Student: The target is a WbuC family cupin fold metalloprotein from Bacteroidales, and its site mixes charged, polar and greasy side chains. How can a nanobody satisfy the charges and cover the oily patches at once?

The target sequence is MKLIDKQLIDDVSMQAKQSDRLRMNHNFHQSLDEKCHRFLNAVEPGTKVEIHRHPTKDESFVLLRGRVKVTTYHDDGTVIKSVVLCPEEGLYGVDIPKNVWHNVECLESGSVFFECKEGPFVPHEEEGVMRLQR

The starting nanobody is QVQLVESGGGLVQAGDSLRLSCAASGRDDGADYLGWFRQAPGKERERVASIEYDGTKTDYADSVKGRFTISRDNAKRTLYLQMNTLKPEDTAVYYCAAFGQWGADYWGQGTQVTVSS

The two are predicted to dock like this:
């Protein structure tokens, strides 16, 4: 049994702060071939997350600490819904069905969420990342 | 935008070794893993080996376990694939990738490895 405790969350958050990409995950799955991927995901203000979707995978994530904005989009890039998650305000997480375009924006330093996603890992191709024209 | 360039492919005989290199340049945002994929004629692209971004875990396809070793040199921003005891079944175009559960995947142009009997 491995605890998801404050020390683990602080450690992965510190790694994210020291990363050039301002992001770090901590995987509980041992192989990308597993059918159930579970991981911690630490983000910072300035972390870049492109609008993406998973054609074959449902996912859920729960914010353990901090404040993040989750936005879902139509295929043309217009917003469907945007919510701000903050556990201290009683807004904990989201469940995102397959094929739903979404992204995450970190609003508070030290934000960490737990994410569960179907496996095995499949690379994102053109259909998995939205490219918006301005 | 990250750019990935593979090198080290070629024509070899069964039992030989090759080392592939992948040089990374540009910004690297959102990747959780670095890895090697391959695609043989008439087959789908498959994962060969991957390493977590922080270098702590490696993972290999069953078909290459014990023969291939992934490694990287962070100072040079270079990913390596040491391929030992090559078999004709290893013949493919090999691609370097930066990829993850989040964000865009980045691919190199590929390098051909051909293993003759």
């Amino acid at each position: 049994m491995k605890l998801i405790d404050k020390q683990l969350i602080d450690d992965v958050s510190m790694q994210a702060k020291q990363s050039d990409r301002l992001r770090m995950n901590h995987n509980f799955h041992q192989s990308l071939d597993e059918k159930c991927h579970r991981f911690l995901n630490a983000v910072e203000p300035g972390t870049k997350v492109e609008i993406h979707r998973h054609p074959t995978k449902d996912e859920s994530f729960v914010l353990l600490r901090g404040r993040v904005k989750v936005t879902t989009y139509h295929d043309d890039g217009t917003v469907i819904k945007s919510v701000v998650l903050c556990p201290e305000e009683g807004l904990y997480g989201v469940d995102i069905p397959k094929n739903v375009w979404h992204n995450v924006e970190c609003l508070e330093s030290g934000s960490v969420f737990f994410e569960c996603k179907e496996g095995p890992f499949v690379p994102h191709e053109e259909e998995g990342v939205m490219r918006l024209q301005r | 935008q990250v750019q990935l360039v593979e090198s080290g492919g070629g024509l070899v005989q069964a039992g030989d070794s090759l080392r592939l290199s992948c040089a990374a340049s540009g910004r690297d945002d959102g990747a959780d893993y670095l890895g090697w994929f391959r695609q043989a004629p008439g087959k789908e692209r498959e994962r060969v080996a991957s390493i977590e971004y922080d270098g702590t875990k490696t993972d290999y396809a069953d078909s290459v376990k014990g023969r291939f070793t992934i490694s990287r040199d962070n100072a040079k921003r270079t990913l390596y694939l040491q391929m030992n005891t090559l078999k004709p079944e290893d013949t493919a175009v090999y691609y370097c990738a930066a990829f993850g559960q989040w964000g865009a995947d980045y691919w190199g142009q590929g390098t051909q490895v051909t293993v003759s009997s």

Tutor: We can explore that swap by swap, numbering each chain sequentially rather than by an antibody scheme. Every structure and outcome here is a computed prediction, not a laboratory measurement.

Initially, the binder's Asp32 in CDR1 forms salt bridges with the target's Arg21 and Arg23. The binder's Trp102 in CDR3 nestles among the target's Arg23, Asn41, Val43, Val49, His52, Val104 and Phe113.

Student: Is predicted binding better after Tyr33Glu/Phe99Tyr, or not?

Tutor: It's worse. The binder's Tyr33, in CDR1, hydrogen-bonds to the target's Asn27 and His29, while Phe99, in CDR3, rests against the target's Leu32 and Phe121. This candidate has no reliable pose, so its new contacts are unknown.

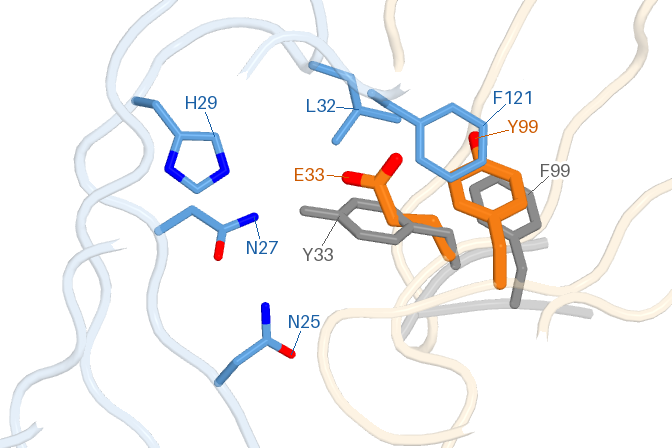
Tyr33Glu/Phe99Tyr near the target's Asn27, Leu32 and Phe121, with old side chains gray, new ones orange and target residues blue. In every panel, a dashed line is a polar contact in that particular model; a bond that most other predictions lack is treated as absent in the text.

Student: Would Gly100Lys bind less well than the best design so far?

Tutor: No, about as well in the prediction. This CDR3 glycine grazes the target's Phe121, and lysine only grazes the target's Arg23, so the added charge finds no partner.

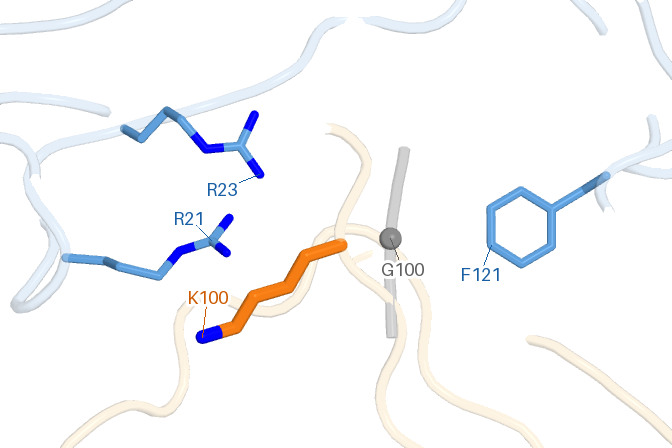
Gly100Lys near the target's Arg21, Arg23 and Phe121.

Student: Is computed binding lower or higher after Phe99Tyr/Tyr106Ser?

Tutor: Essentially the same. Tyrosine keeps the ring contacts with the target's Leu32 and Phe121. Shrinking the binder's Tyr106, in CDR3, gives up only a faint touch on the target's Glu50.

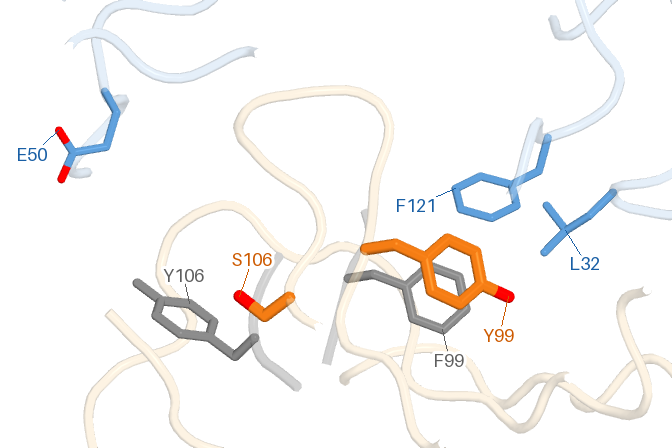
Phe99Tyr/Tyr106Ser near the target's Leu32, Glu50 and Phe121.

Student: Does Tyr33Arg/Phe99Val reduce the binder's hold?

Tutor: Yes, the predicted hold is reduced, with no dependable pose. Both rings that cover the target's Leu32 disappear, which may explain it, though their effects can't be separated.

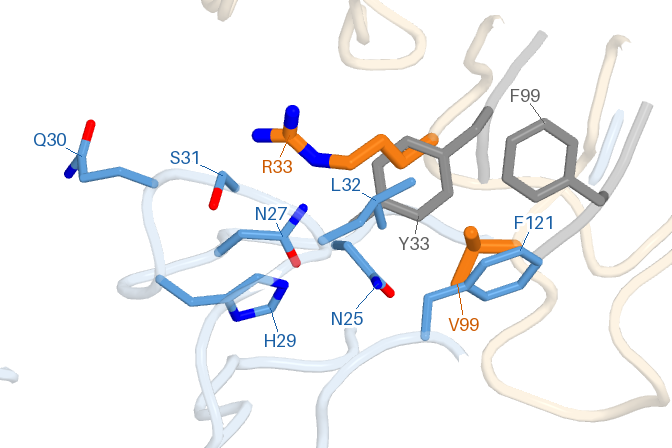
Tyr33Arg/Phe99Val near the target's Asn27, Leu32 and Phe121.

Student: Would Ser50Arg be expected to raise or lower binding?

Tutor: Lower it sharply, most likely. This CDR2 serine just brushes the target's Leu32. The arginine candidate has no trustworthy pose, but a positive charge may sit badly beside that greasy side chain.

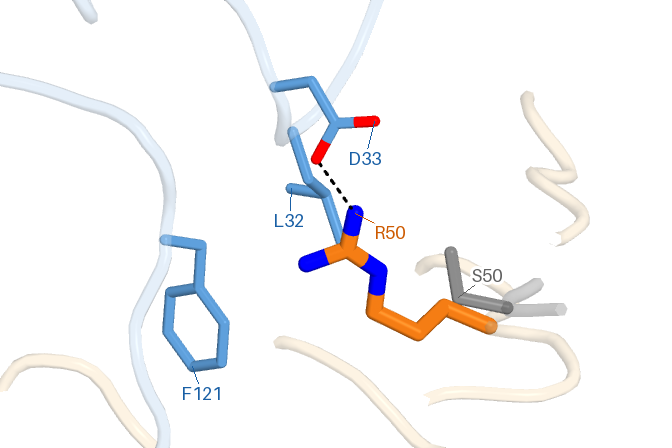
Ser50Arg near the target's Leu32, Asp33 and Phe121.

Student: Is binding better after Arg27Asn?

Tutor: It's predicted to be unchanged. Neither side chain at this CDR1 position makes lasting contact with the target.

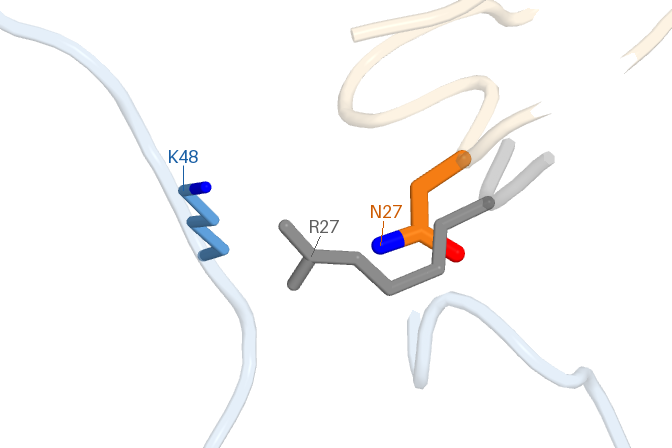
Arg27Asn near the target's Lys48.

Student: Would Gly100Phe bind less well?

Tutor: No, about as well, as modelled. The ring only skims the target's Arg23 and Glu127. Elsewhere, gains such as a salt bridge to the target's Glu50 may offset lost hydrogen bonds.

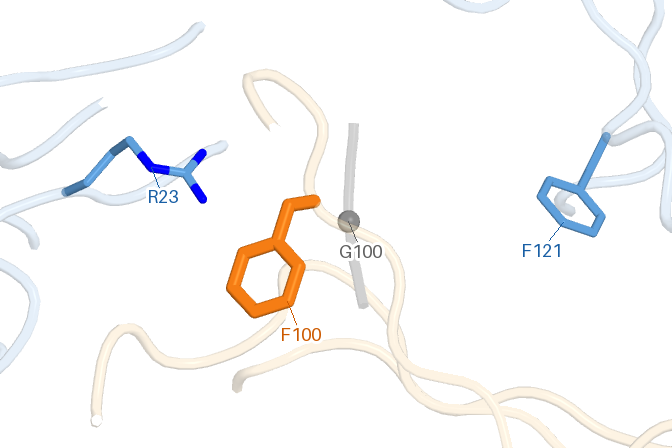
Gly100Phe near the target's Arg23 and Phe121.

Student: Is binding lower or higher after Glu52Leu/Gln101Ile?

Tutor: Neither, by prediction. In CDR2, leucine forfeits glutamate's hydrogen bond to the target's Asn27. In CDR3, isoleucine trades glutamine's bond to the target's His37 for packing against Asn25, keeping contact with the target's Phe39 and a backbone bond to its Lys117.

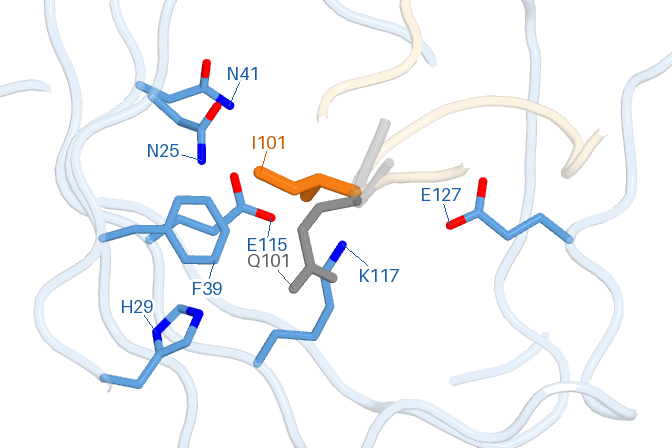
Gln101Ile near the target's Asn25, Phe39 and Lys117.

Student: Does Phe99Tyr alone loosen the hold?

Tutor: No, the computed hold is unaffected. The ring stays on the target's Phe121, exchanging Leu32 for Pro123. That tolerance suggests Tyr33Glu is the likelier problem in the first candidate.

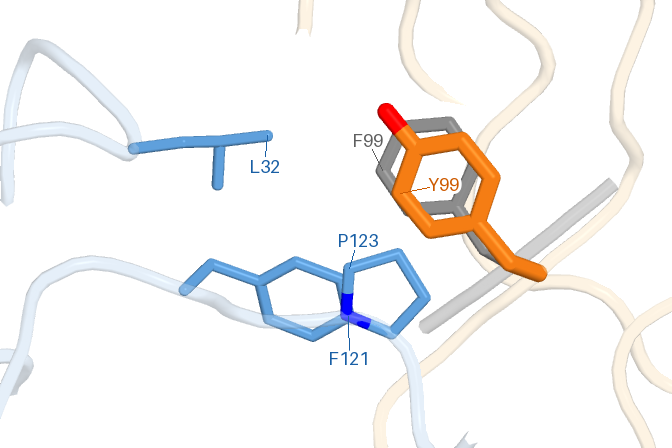
Phe99Tyr near the target's Leu32, Phe121 and Pro123.

Student: Would Asp32Ser/Tyr106Gly raise or lower binding?

Tutor: Lower it, the prediction says, and the pose is uncertain. Serine cannot replace aspartate's salt bridges to the target's Arg21 and Arg23. I suspect that loss, although glycine could also unsettle CDR3.

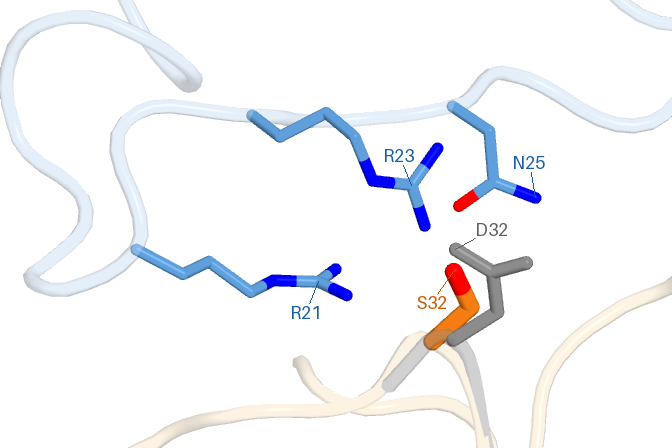
Asp32Ser, laid onto the earlier design's pose, near the target's Arg21, Arg23 and Asn25.

Student: Is binding better after Tyr53Phe/Phe99Ser?

Tutor: It's predicted to be worse, with no convincing pose. The binder's Tyr53, in CDR2, leans on the target's Arg21, as phenylalanine plausibly could. Stripping the ring that covers the target's Leu32 and Phe121 seems costlier, but that swap isn't isolated.

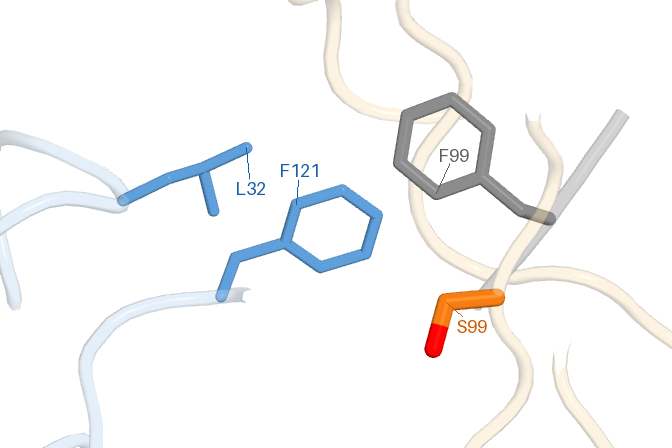
Phe99Ser near the target's Leu32 and Phe121.

Student: Would Asp29Asn bind less well?

Tutor: No, it is expected to bind about as well. Both versions of this CDR1 residue hardly reach the target's Arg21 and Lys48, so the charge seems dispensable.

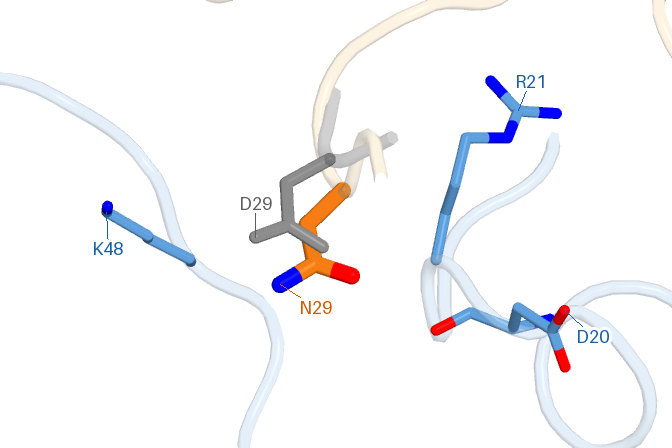
Asp29Asn near the target's Asp20, Arg21 and Lys48.

Student: Is binding lower or higher after Ser50Tyr?

Tutor: Essentially the same in the model, although tyrosine lies against the target's Leu32 and hydrogen-bonds to its backbone. Since a large residue fits, arginine's trouble here is more likely charge than bulk.

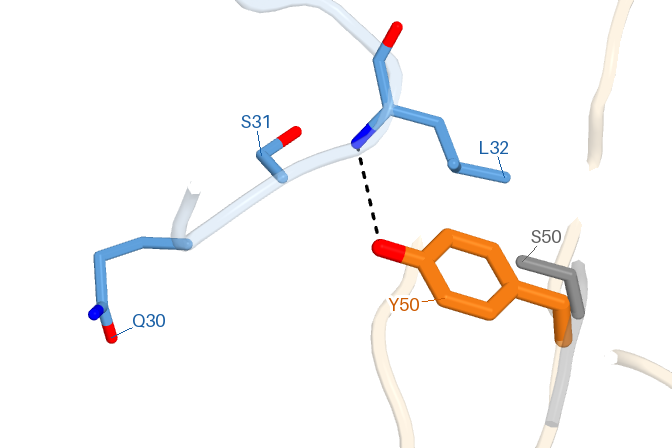
Ser50Tyr near the target's Gln30, Ser31 and Leu32.

Student: Does Tyr53Leu/Asp105Ile reduce the hold?

Tutor: No, the predicted hold becomes firmer, and this replaces the starting sequence as the best design so far. In CDR3, aspartate's hydrogen bond to the backbone of the target's His124 gives way to isoleucine packing against Phe121 and Pro123, a natural match for that oily patch.

Leucine loses tyrosine's contact with the target's Arg21, but the binder's neighboring Asp54 gains a salt bridge to that arginine and touches the target's Met24. Either swap, or both, could be responsible.

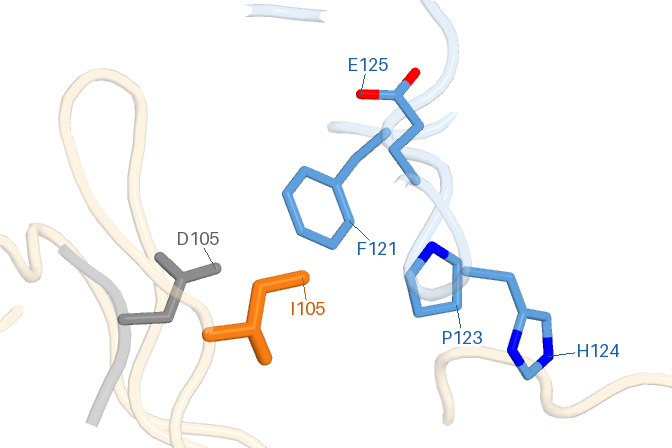
Asp105Ile near the target's Phe121, Pro123 and His124.

Student: Would adding Gln101Asn raise or lower binding?

Tutor: Raise it, by prediction, so it joins the best design so far. The shorter amide keeps the contact with the target's Phe39 and a backbone bond to Lys117, while dropping bonds to His54 and Lys117.

Meanwhile, the binder's Ala31 gains a backbone bond to the target's Arg23, and the binder's Leu53 settles against the target's Arg21. The benefit may come from how the loops sit together.

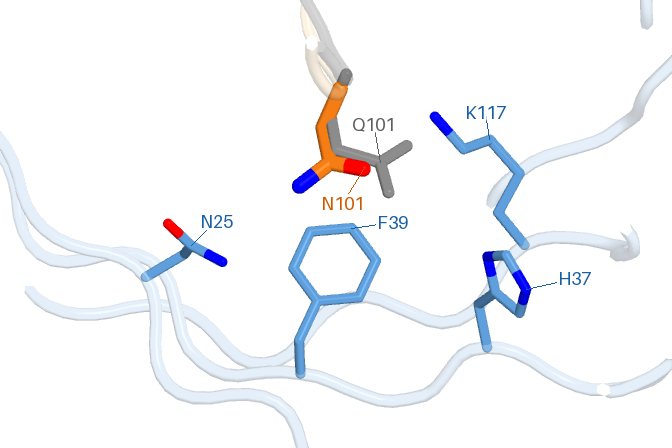
Gln101Asn near the target's His37, Phe39 and Lys117.

Student: Is binding better after Asp54Gly?

Tutor: It's predicted to be far worse. Glycine loses the salt bridge to the target's Arg21 and most contact with Met24, and the binder's Asp29 and Ala31 lose backbone bonds to the target's Arg23. This CDR2 aspartate appears to anchor the region.

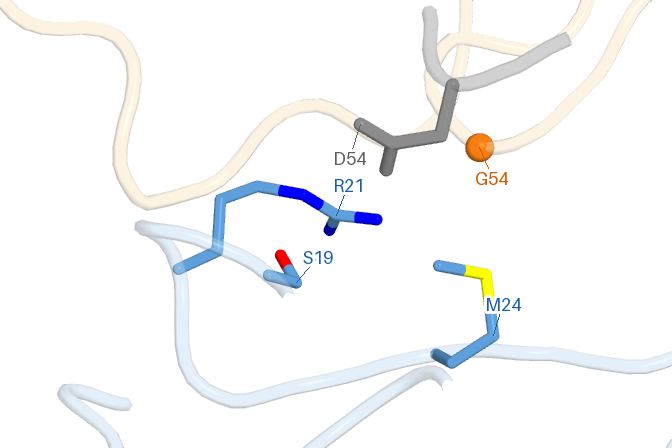
Asp54Gly near the target's Ser19, Arg21 and Met24.

Student: Would Gly30Leu bind less well?

Tutor: Yes, less well in the model. This CDR1 glycine scarcely meets the target's Arg23, whereas leucine bonds to it through the backbone and presses on the target's Glu50. However, the binder's Ala31 loses its bond to that arginine, and the binder's Gly103 loses its backbone pairing with the target's Gly128. A side chain here may shift the loops.

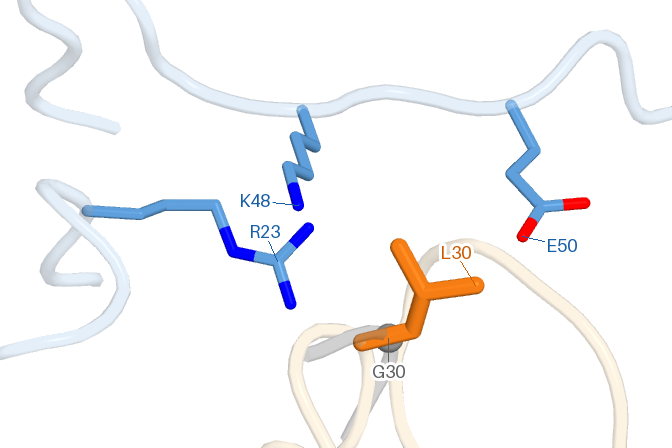
Gly30Leu near the target's Arg23, Lys48 and Glu50.

Student: Is binding lower or higher after Gly30Ser/Tyr33Phe?

Tutor: Much lower, as computed. Serine gains a backbone bond to the target's Arg23, but the binder's Ala31 and Gly103 lose the same bonds as with leucine. Phenylalanine still covers the target's Leu32, yet lacks the hydroxyl to bond with Asn27. Both swaps may contribute.

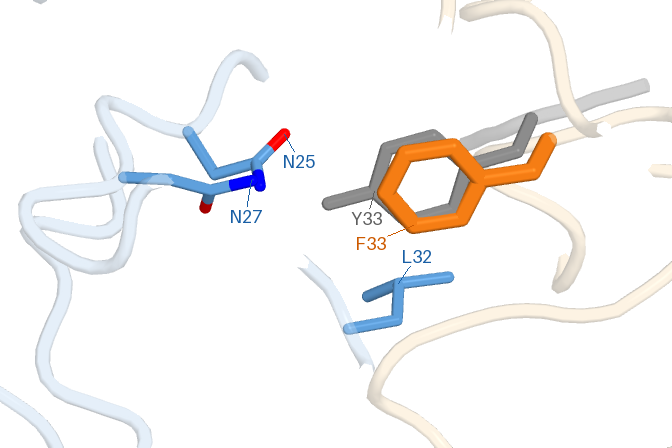
Tyr33Phe near the target's Asn25, Asn27 and Leu32.

Student: Which design comes out best overall?

Tutor: The one carrying Tyr53Leu/Gln101Asn/Asp105Ile. It is predicted to bind far better than the start, with a confidently modelled interface.

Its sequence is QVQLVESGGGLVQAGDSLRLSCAASGRDDGADYLGWFRQAPGKERERVASIELDGTKTDYADSVKGRFTISRDNAKRTLYLQMNTLKPEDTAVYYCAAFGNWGAIYWGQGTQVTVSS

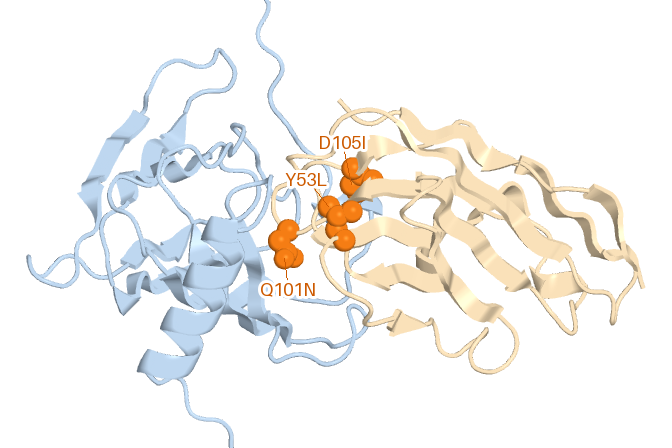
The whole final complex, with the target pale blue, the binder pale orange and side chains that differ from the start as orange spheres.

Student: So what does this target want from a binder?

Tutor: The predictions favor acidic side chains at binder positions 32 and 54, facing the target's Arg21 and Arg23. They favor tyrosine at binder position 33, bonding to the target's Asn27, and an aromatic ring at 99, covering its Leu32 and Phe121.

In CDR3, they also favor a short amide at 101 and, alongside Leu53 in CDR2, a greasy residue at 105 against the target's Phe121 and Pro123. The binder's Trp102 stays embedded in the target, though no swap tests it.

They argue against arginine at binder position 50, replacing Gly30, or removing those acids and rings. Extra bulk at 50 or 100 brings no predicted gain.